User: What surface does this nanobody cover on its target, a contact-dependent growth inhibition system immunity protein from Bradyrhizobium?

Target: MFGIVENAMLSEPRTLEQIDGQDWGEPETAPTGMVARCLRLRRTPLKDFTVSDLRLMIGQQIGLRTLVPRALQLVSNEPLLEADFYPGDLLCALLHVDKAYWSDSSVELGQLVLIARAVMPRGGRIADECQSFLTEA

Starting nanobody: EVQLLESGGGEVQPGGSLRLSCAASGFTLSSYNMSWYRQAPGKQREWVSHITTAGTTFYAESVKGRFTISRDNAKNTLYLQMSSLRAEDTAVYYCARGPRGWGEKNIVWGQGTLVTVKP

Here is the predicted structure of the unmutated complex.
Amino acid sequence: MFGIVENAMLSEPRTLEQIDGQDWGEPETAPTGMVARCLRLRRTPLKDFTVSDLRLMIGQQIGLRTLVPRALQLVSNEPLLEADFYPGDLLCALLHVDKAYWSDSSVELGQLVLIARAVMPRGGRIADECQSFLTEA
Amino acid sequence: EVQLLESGGGEVQPGGSLRLSCAASGFTLSSYNMSWYRQAPGKQREWVSHITTAGTTFYAESVKGRFTISRDNAKNTLYLQMSSLRAEDTAVYYCARGPRGWGEKNIVWGQGTLVTVKP
């Protein structure tokens, strides 16, 4: 199971829209460029997602069952990976995932707890984010 | 005939919570994408949150994790639950009905409700 999950997204030709069957509307109706990009990513083959795409969608709590396993793999290898804006921004997106997601994903939660504990001694804003997460976990 | 009426604003201490409501009349709220915007004194109106007809939600980075947009279709009402409020959240908050393609390109705005986060 674990190994299959780690590789599934890299070869998945379907989009989130195709997998869940939901139509979220046209990007042209979006109130901002960020929302428009999320709507376009709903229709993007999962194998074509960049690390930046993962950070954005996870930050908006979109597609978590599909996207979180890949993001965890990336931050396990490189906890301070910079997707867009600053070192550790992908990790921060994971730390802010809704608690309801983790209730069904105890192995993944355990992995994130270990990563957060490993990062916390490095100090700075990322350590504060990790501390907040660990206090509530 | 199409109207959006916001309510629930008021004064709150930092770290406090408020729930804003937007009562829609003249249309079925669930048939449109809906948004919250805000305008602080002397600043341009900025987008805060969005909910699609499918019920999917989006948030500006400055409010993510603190604000929750939702709707109650039976009451034809949109909500914004605000928590962990900060001084920079002080603004007039507006409900907005988004465009819906070809024949409905205009945004419909409410009159706004004032939220003041005391220093």

Reply: It covers a largely hydrophobic patch of helices and loops. Binder Trp47, in the framework, rests on target Pro31, Thr32, Met34 and Val35. In the binder's CDR2, His50 meets target Pro31, Thr56 hydrogen-bonds to target Trp24, and Phe58 lies against target Trp24, Val35, Cys38 and Ile62. Binder Tyr59 and Lys64 add hydrogen bonds to target Gln60 and Gly59, respectively.

Numbering runs sequentially along each chain, without an antibody scheme. All structures and outcomes here are computed predictions, not experimental measurements.

User: What does Trp102Lys do in the binder's CDR3?

Reply: Predicted affinity increases, and this mutant becomes the running best. The tryptophan has no consistent contact with the target, while the lysine just reaches target Glu28. A positive charge near that acid may help, as may removing an unused hydrophobic ring, but so faint a contact cannot settle the cause.

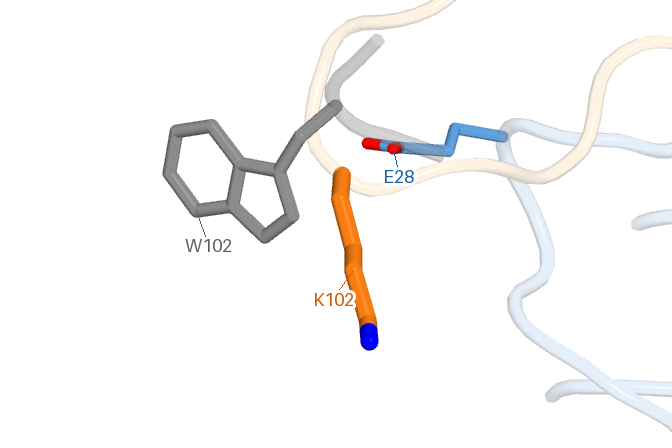
Trp102Lys near target Glu28, with the old binder laid onto the new pose, the old side chain gray, the new one orange and the target residue blue. These views use one predicted model apiece and draw its polar contacts as dashes; only those that persist from model to model count as bonds in the text.

User: With Lys102 in place, what about His50Phe?

Reply: It is a poorer predicted binder, so His50 stays. Phenylalanine keeps the contact with target Pro31 and adds target Val35, while binder Thr52 settles against target Trp24. These gains do not explain the loss; perhaps the site suits histidine's smaller, polar ring.

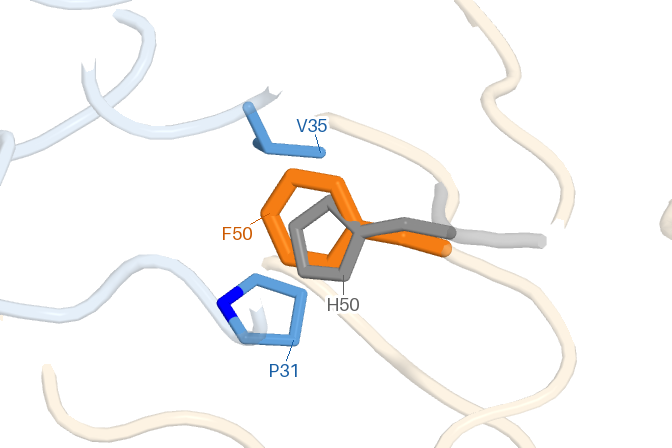
His50Phe with target Pro31 and Val35.

User: How does Thr52Tyr fare in CDR2?

Reply: It is predicted to destabilize the complex greatly and is dropped. Threonine only grazes target Trp24, and with tyrosine the binder cannot be placed reliably. The large ring may not fit, though there are no dependable contacts to confirm that.

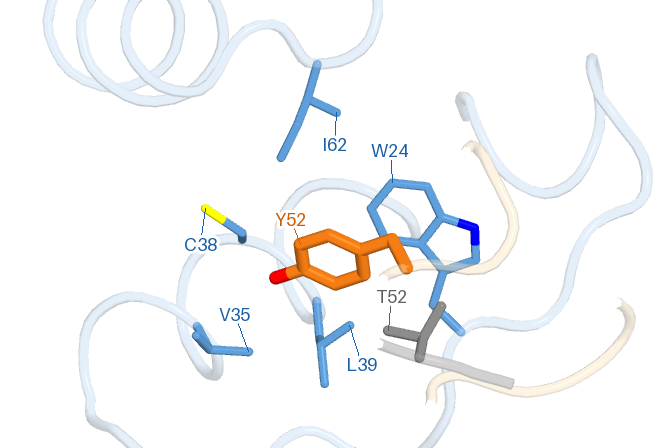
Thr52Tyr with target Trp24, Val35, Cys38, Leu39 and Ile62.

User: And Thr57Leu, in the same loop?

Reply: Predicted affinity decreases sharply, so Thr57 remains. Either residue makes only marginal contact with target Gln60, which leaves the result unexplained. One possibility is that the β-branched threonine supports the backbone shape that presents binder Phe58 next door.

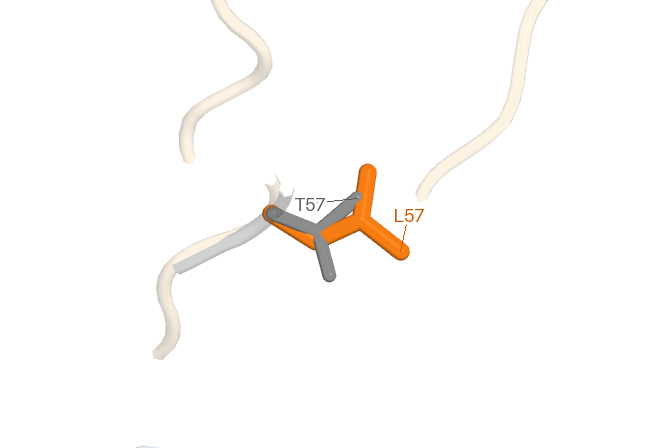
Thr57Leu, with no target residue close enough to draw.

User: What happens with His50Asp?

Reply: This mutation is predicted to be very harmful and is set aside. Histidine lies against target Pro31, whereas the aspartate mutant has no trustworthy binding position. Losing the ring and putting a charge beside a nonpolar surface could both be costly.

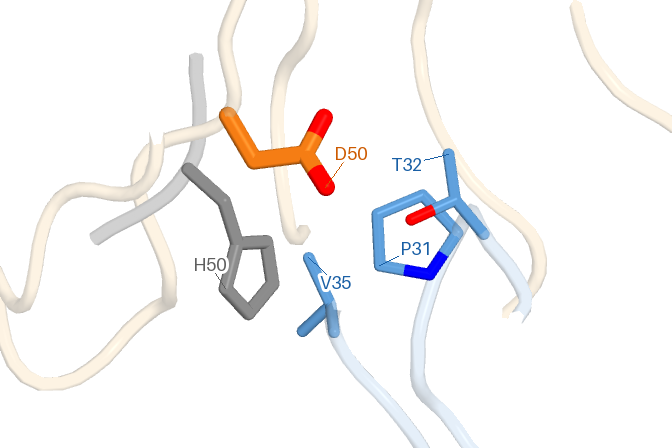
His50Asp with target Pro31, Thr32 and Val35.

User: What about Thr56Met in CDR2?

Reply: It is predicted to be helpful and joins Lys102 in the running best. Methionine gives up threonine's hydrogen bond to target Trp24 but still lies against the ring. Binder Lys64 also regains the packing against target Gly59 seen in the starting design. A flexible, sulfur-containing chain plausibly suits the broad indole well enough to outweigh the lost bond.

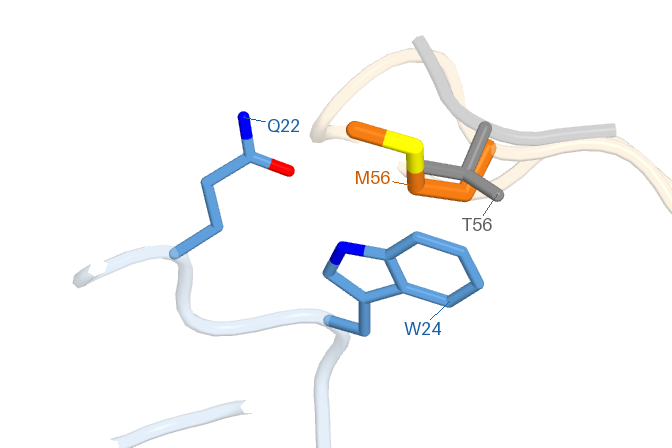
Thr56Met with target Gln22 and Trp24.

User: How does Phe58Ile compare with that running best?

Reply: Predicted affinity decreases, and Phe58 is retained. Isoleucine keeps target Val35 but trades target Trp24, Cys38 and Ile62 for Met34 and Gln60. Binder His50, Thr52 and Pro99 gain contacts with target Val35, Trp24 and Thr29, respectively, without making up the difference. The shorter, branched chain probably cannot span the patch as the ring does.

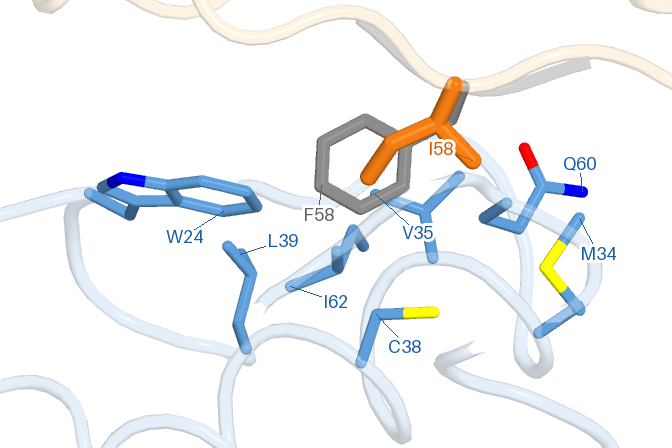
Phe58Ile with target Trp24, Met34, Val35, Cys38, Leu39, Gln60 and Ile62.

User: What does Ser35Val do in the binder's CDR1?

Reply: It gives a far poorer predicted binder, so the serine stays. Serine sits at the edge of contact with target Pro31, and valine leaves the modelled complex uncertain. The contacts offer no clear cause, but there may be little room here for a branched, nonpolar group.

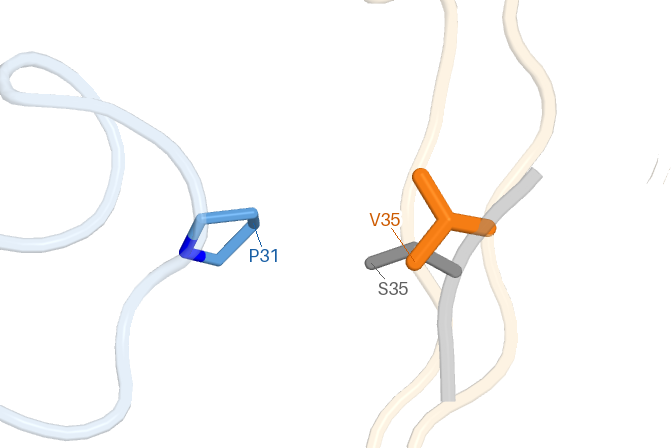
Ser35Val with target Pro31.

User: And Asn33His, also in CDR1?

Reply: Predicted affinity is about the same, and the running best keeps Asn33. Both side chains hydrogen-bond to target Thr29, and histidine also presses against it. The shared polar interaction may be why they are interchangeable, with the extra packing adding no evident benefit.

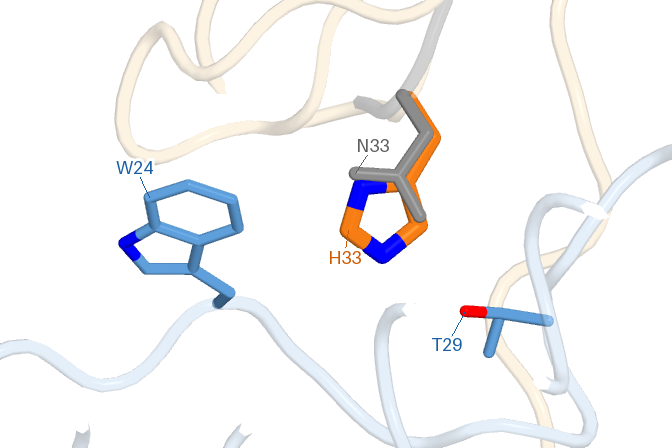
Asn33His with target Trp24 and Thr29.

User: What about Tyr59Leu in CDR2?

Reply: It is predicted to be harmless, but brings no gain and is not carried forward. This binder position hydrogen-bonds to target Gln60 through its backbone, and leucine does so too. That likely explains why the ring is dispensable.

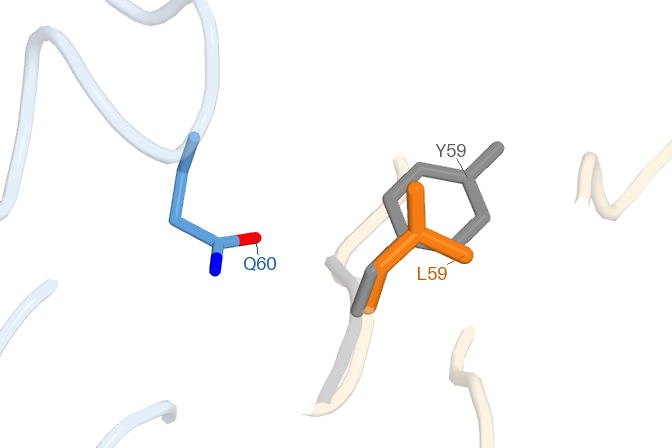
Tyr59Leu with target Gln60.

User: How does Phe58Met turn out?

Reply: It is predicted to destabilize the complex, so phenylalanine stays. Methionine reaches the same target residues, Trp24, Val35, Cys38 and Ile62, and adds Gln60. Taken with the isoleucine mutant, this suggests that a flat, rigid aromatic ring matters more than simply reaching those neighbors.

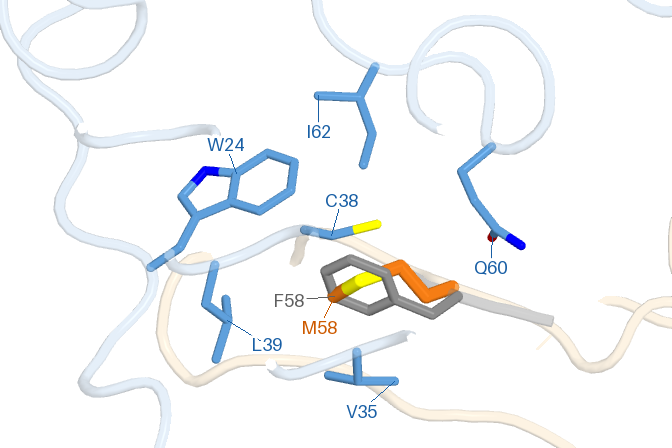
Phe58Met with target Trp24, Val35, Cys38, Leu39, Gln60 and Ile62.

User: What does Thr52Ile do?

Reply: This mutant is a better predicted binder and becomes the running best, with Ile52 alongside Met56 and Lys102. Where threonine skims target Trp24, isoleucine packs against it. It keeps the β-branched shape while adding a little nonpolar bulk, which may fill a gap too small for tyrosine.

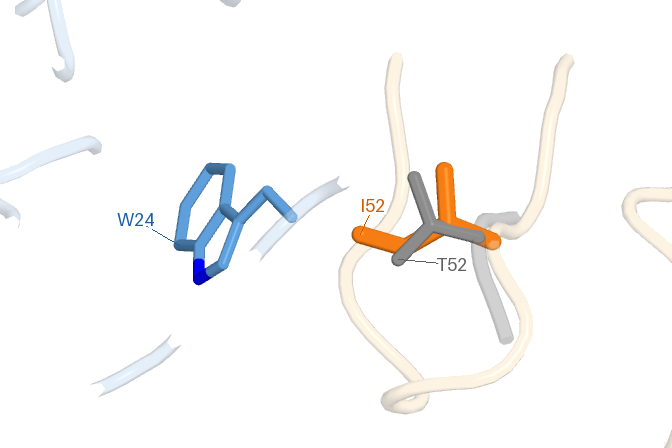
Thr52Ile with target Trp24.

User: And Pro99Leu in CDR3?

Reply: Predicted affinity hardly moves, so Pro99 remains. Proline brushes target Thr29, and leucine brushes both that residue and target Glu28. Neither seems to bury enough surface to set them apart.

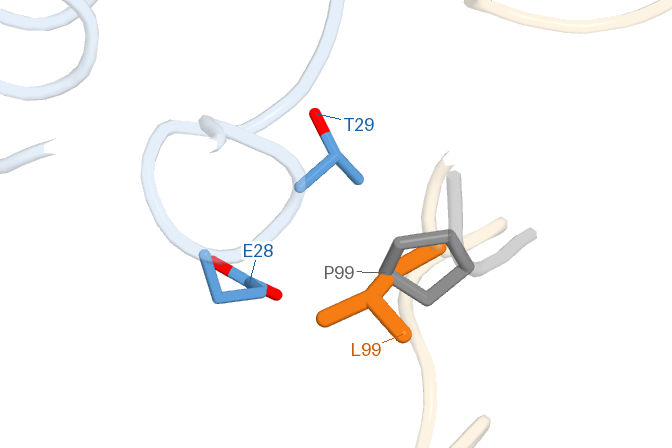
Pro99Leu with target Glu28 and Thr29.

User: What happens with Gly101Met in that loop?

Reply: The mutation is predicted to be neutral and is not kept. Despite its length, methionine makes only the glancing contact with target Thr29 that glycine does. The added side chain apparently finds nothing to settle against.

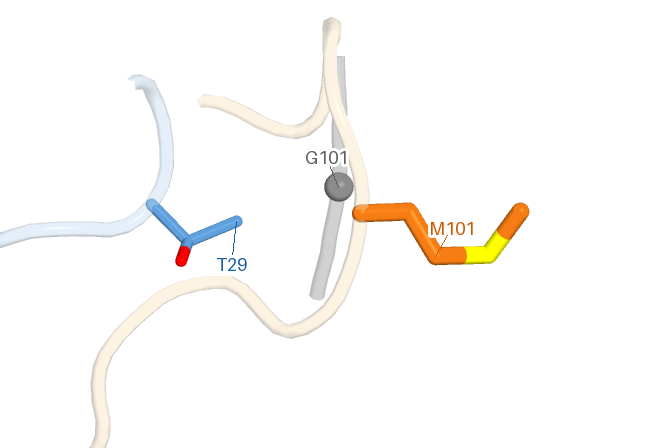
Gly101Met with target Thr29.

User: How about Lys102His?

Reply: It is about as good a predicted binder, and Lys102 stays. Both residues lightly touch target Glu28. Elsewhere, binder Lys64 loses its packing against target Gly59 and lies near the like-charged target Arg55, at no clear net cost. Since histidine is mostly uncharged, a full positive charge at binder position 102 seems unnecessary.

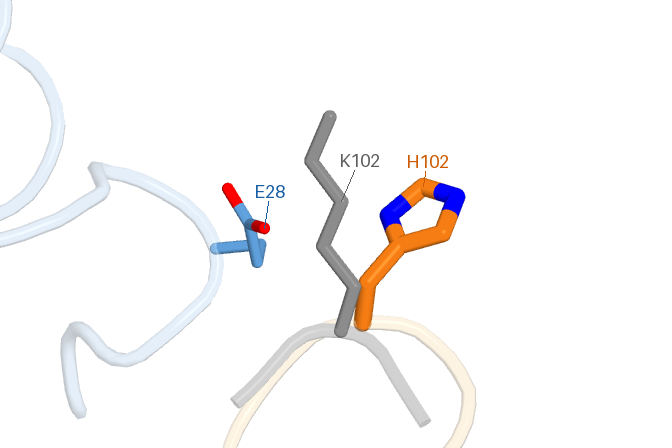
Lys102His with target Glu28.

User: What does Arg100Asn do in CDR3?

Reply: It is predicted neither to stabilize nor to destabilize the complex appreciably, so Arg100 is retained. Both residues have only a fringe contact with target Thr29, suggesting that arginine's length and charge contribute little.

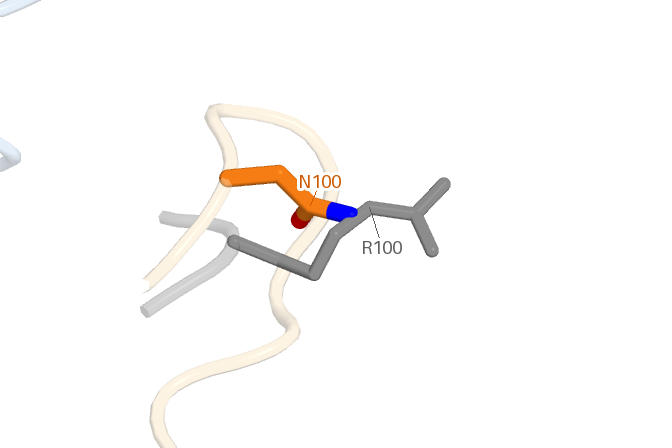
Arg100Asn, with no target residue near enough to show.

User: And Glu104Pro, further along the loop?

Reply: It is predicted to be harmless, with no advantage, and the running best is unchanged. Neither residue holds a lasting contact with the target. That may be why the loop can lose a charge and accept proline's restricted backbone here.

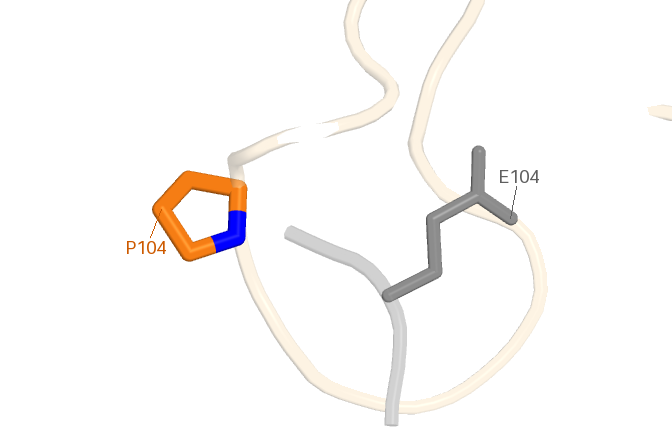
Glu104Pro, with the old binder laid onto the new pose and no target residue close enough to draw.

User: Which design is best overall?

Reply: It is Thr52Ile + Thr56Met + Trp102Lys, a far better predicted binder than the starting nanobody, with a confidently modelled interface.

Its sequence: EVQLLESGGGEVQPGGSLRLSCAASGFTLSSYNMSWYRQAPGKQREWVSHIITAGMTFYAESVKGRFTISRDNAKNTLYLQMSSLRAEDTAVYYCARGPRGKGEKNIVWGQGTLVTVKP

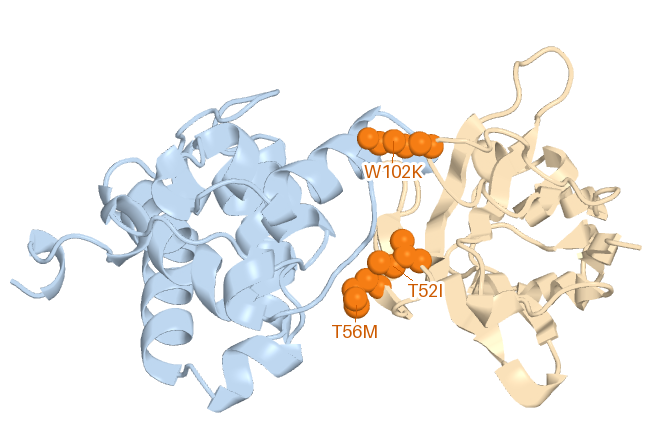
The whole final complex, with the target pale blue, the binder pale orange and the side chains that differ from the start as orange spheres.

User: What does this target want from a binder?

Reply: The predictions favor close-fitting nonpolar contact from CDR2 and the neighboring framework. Target Trp24 is best served by binder Ile52, Met56 and Phe58, with the phenylalanine ring extending across target Val35, Cys38 and Ile62. Against target Pro31, histidine is the preferred residue of those tried at binder position 50. Binder Trp47 and Lys64 also carry the modelled interface, though no mutant tests them, and binder position 59 contributes through its backbone.

The CDR3 positions tried are mostly tolerant, although lysine or histidine is favored over tryptophan at 102. Binder position 33 accepts either asparagine or histidine as a hydrogen-bond partner for target Thr29.

On the binder, the predictions argue against tyrosine at 52, phenylalanine or aspartate at 50, and isoleucine or methionine at 58. They also favor keeping the small, polar Ser35 and Thr57, where the hydrophobic replacements tried sharply lower predicted affinity even though the original residues scarcely meet the target.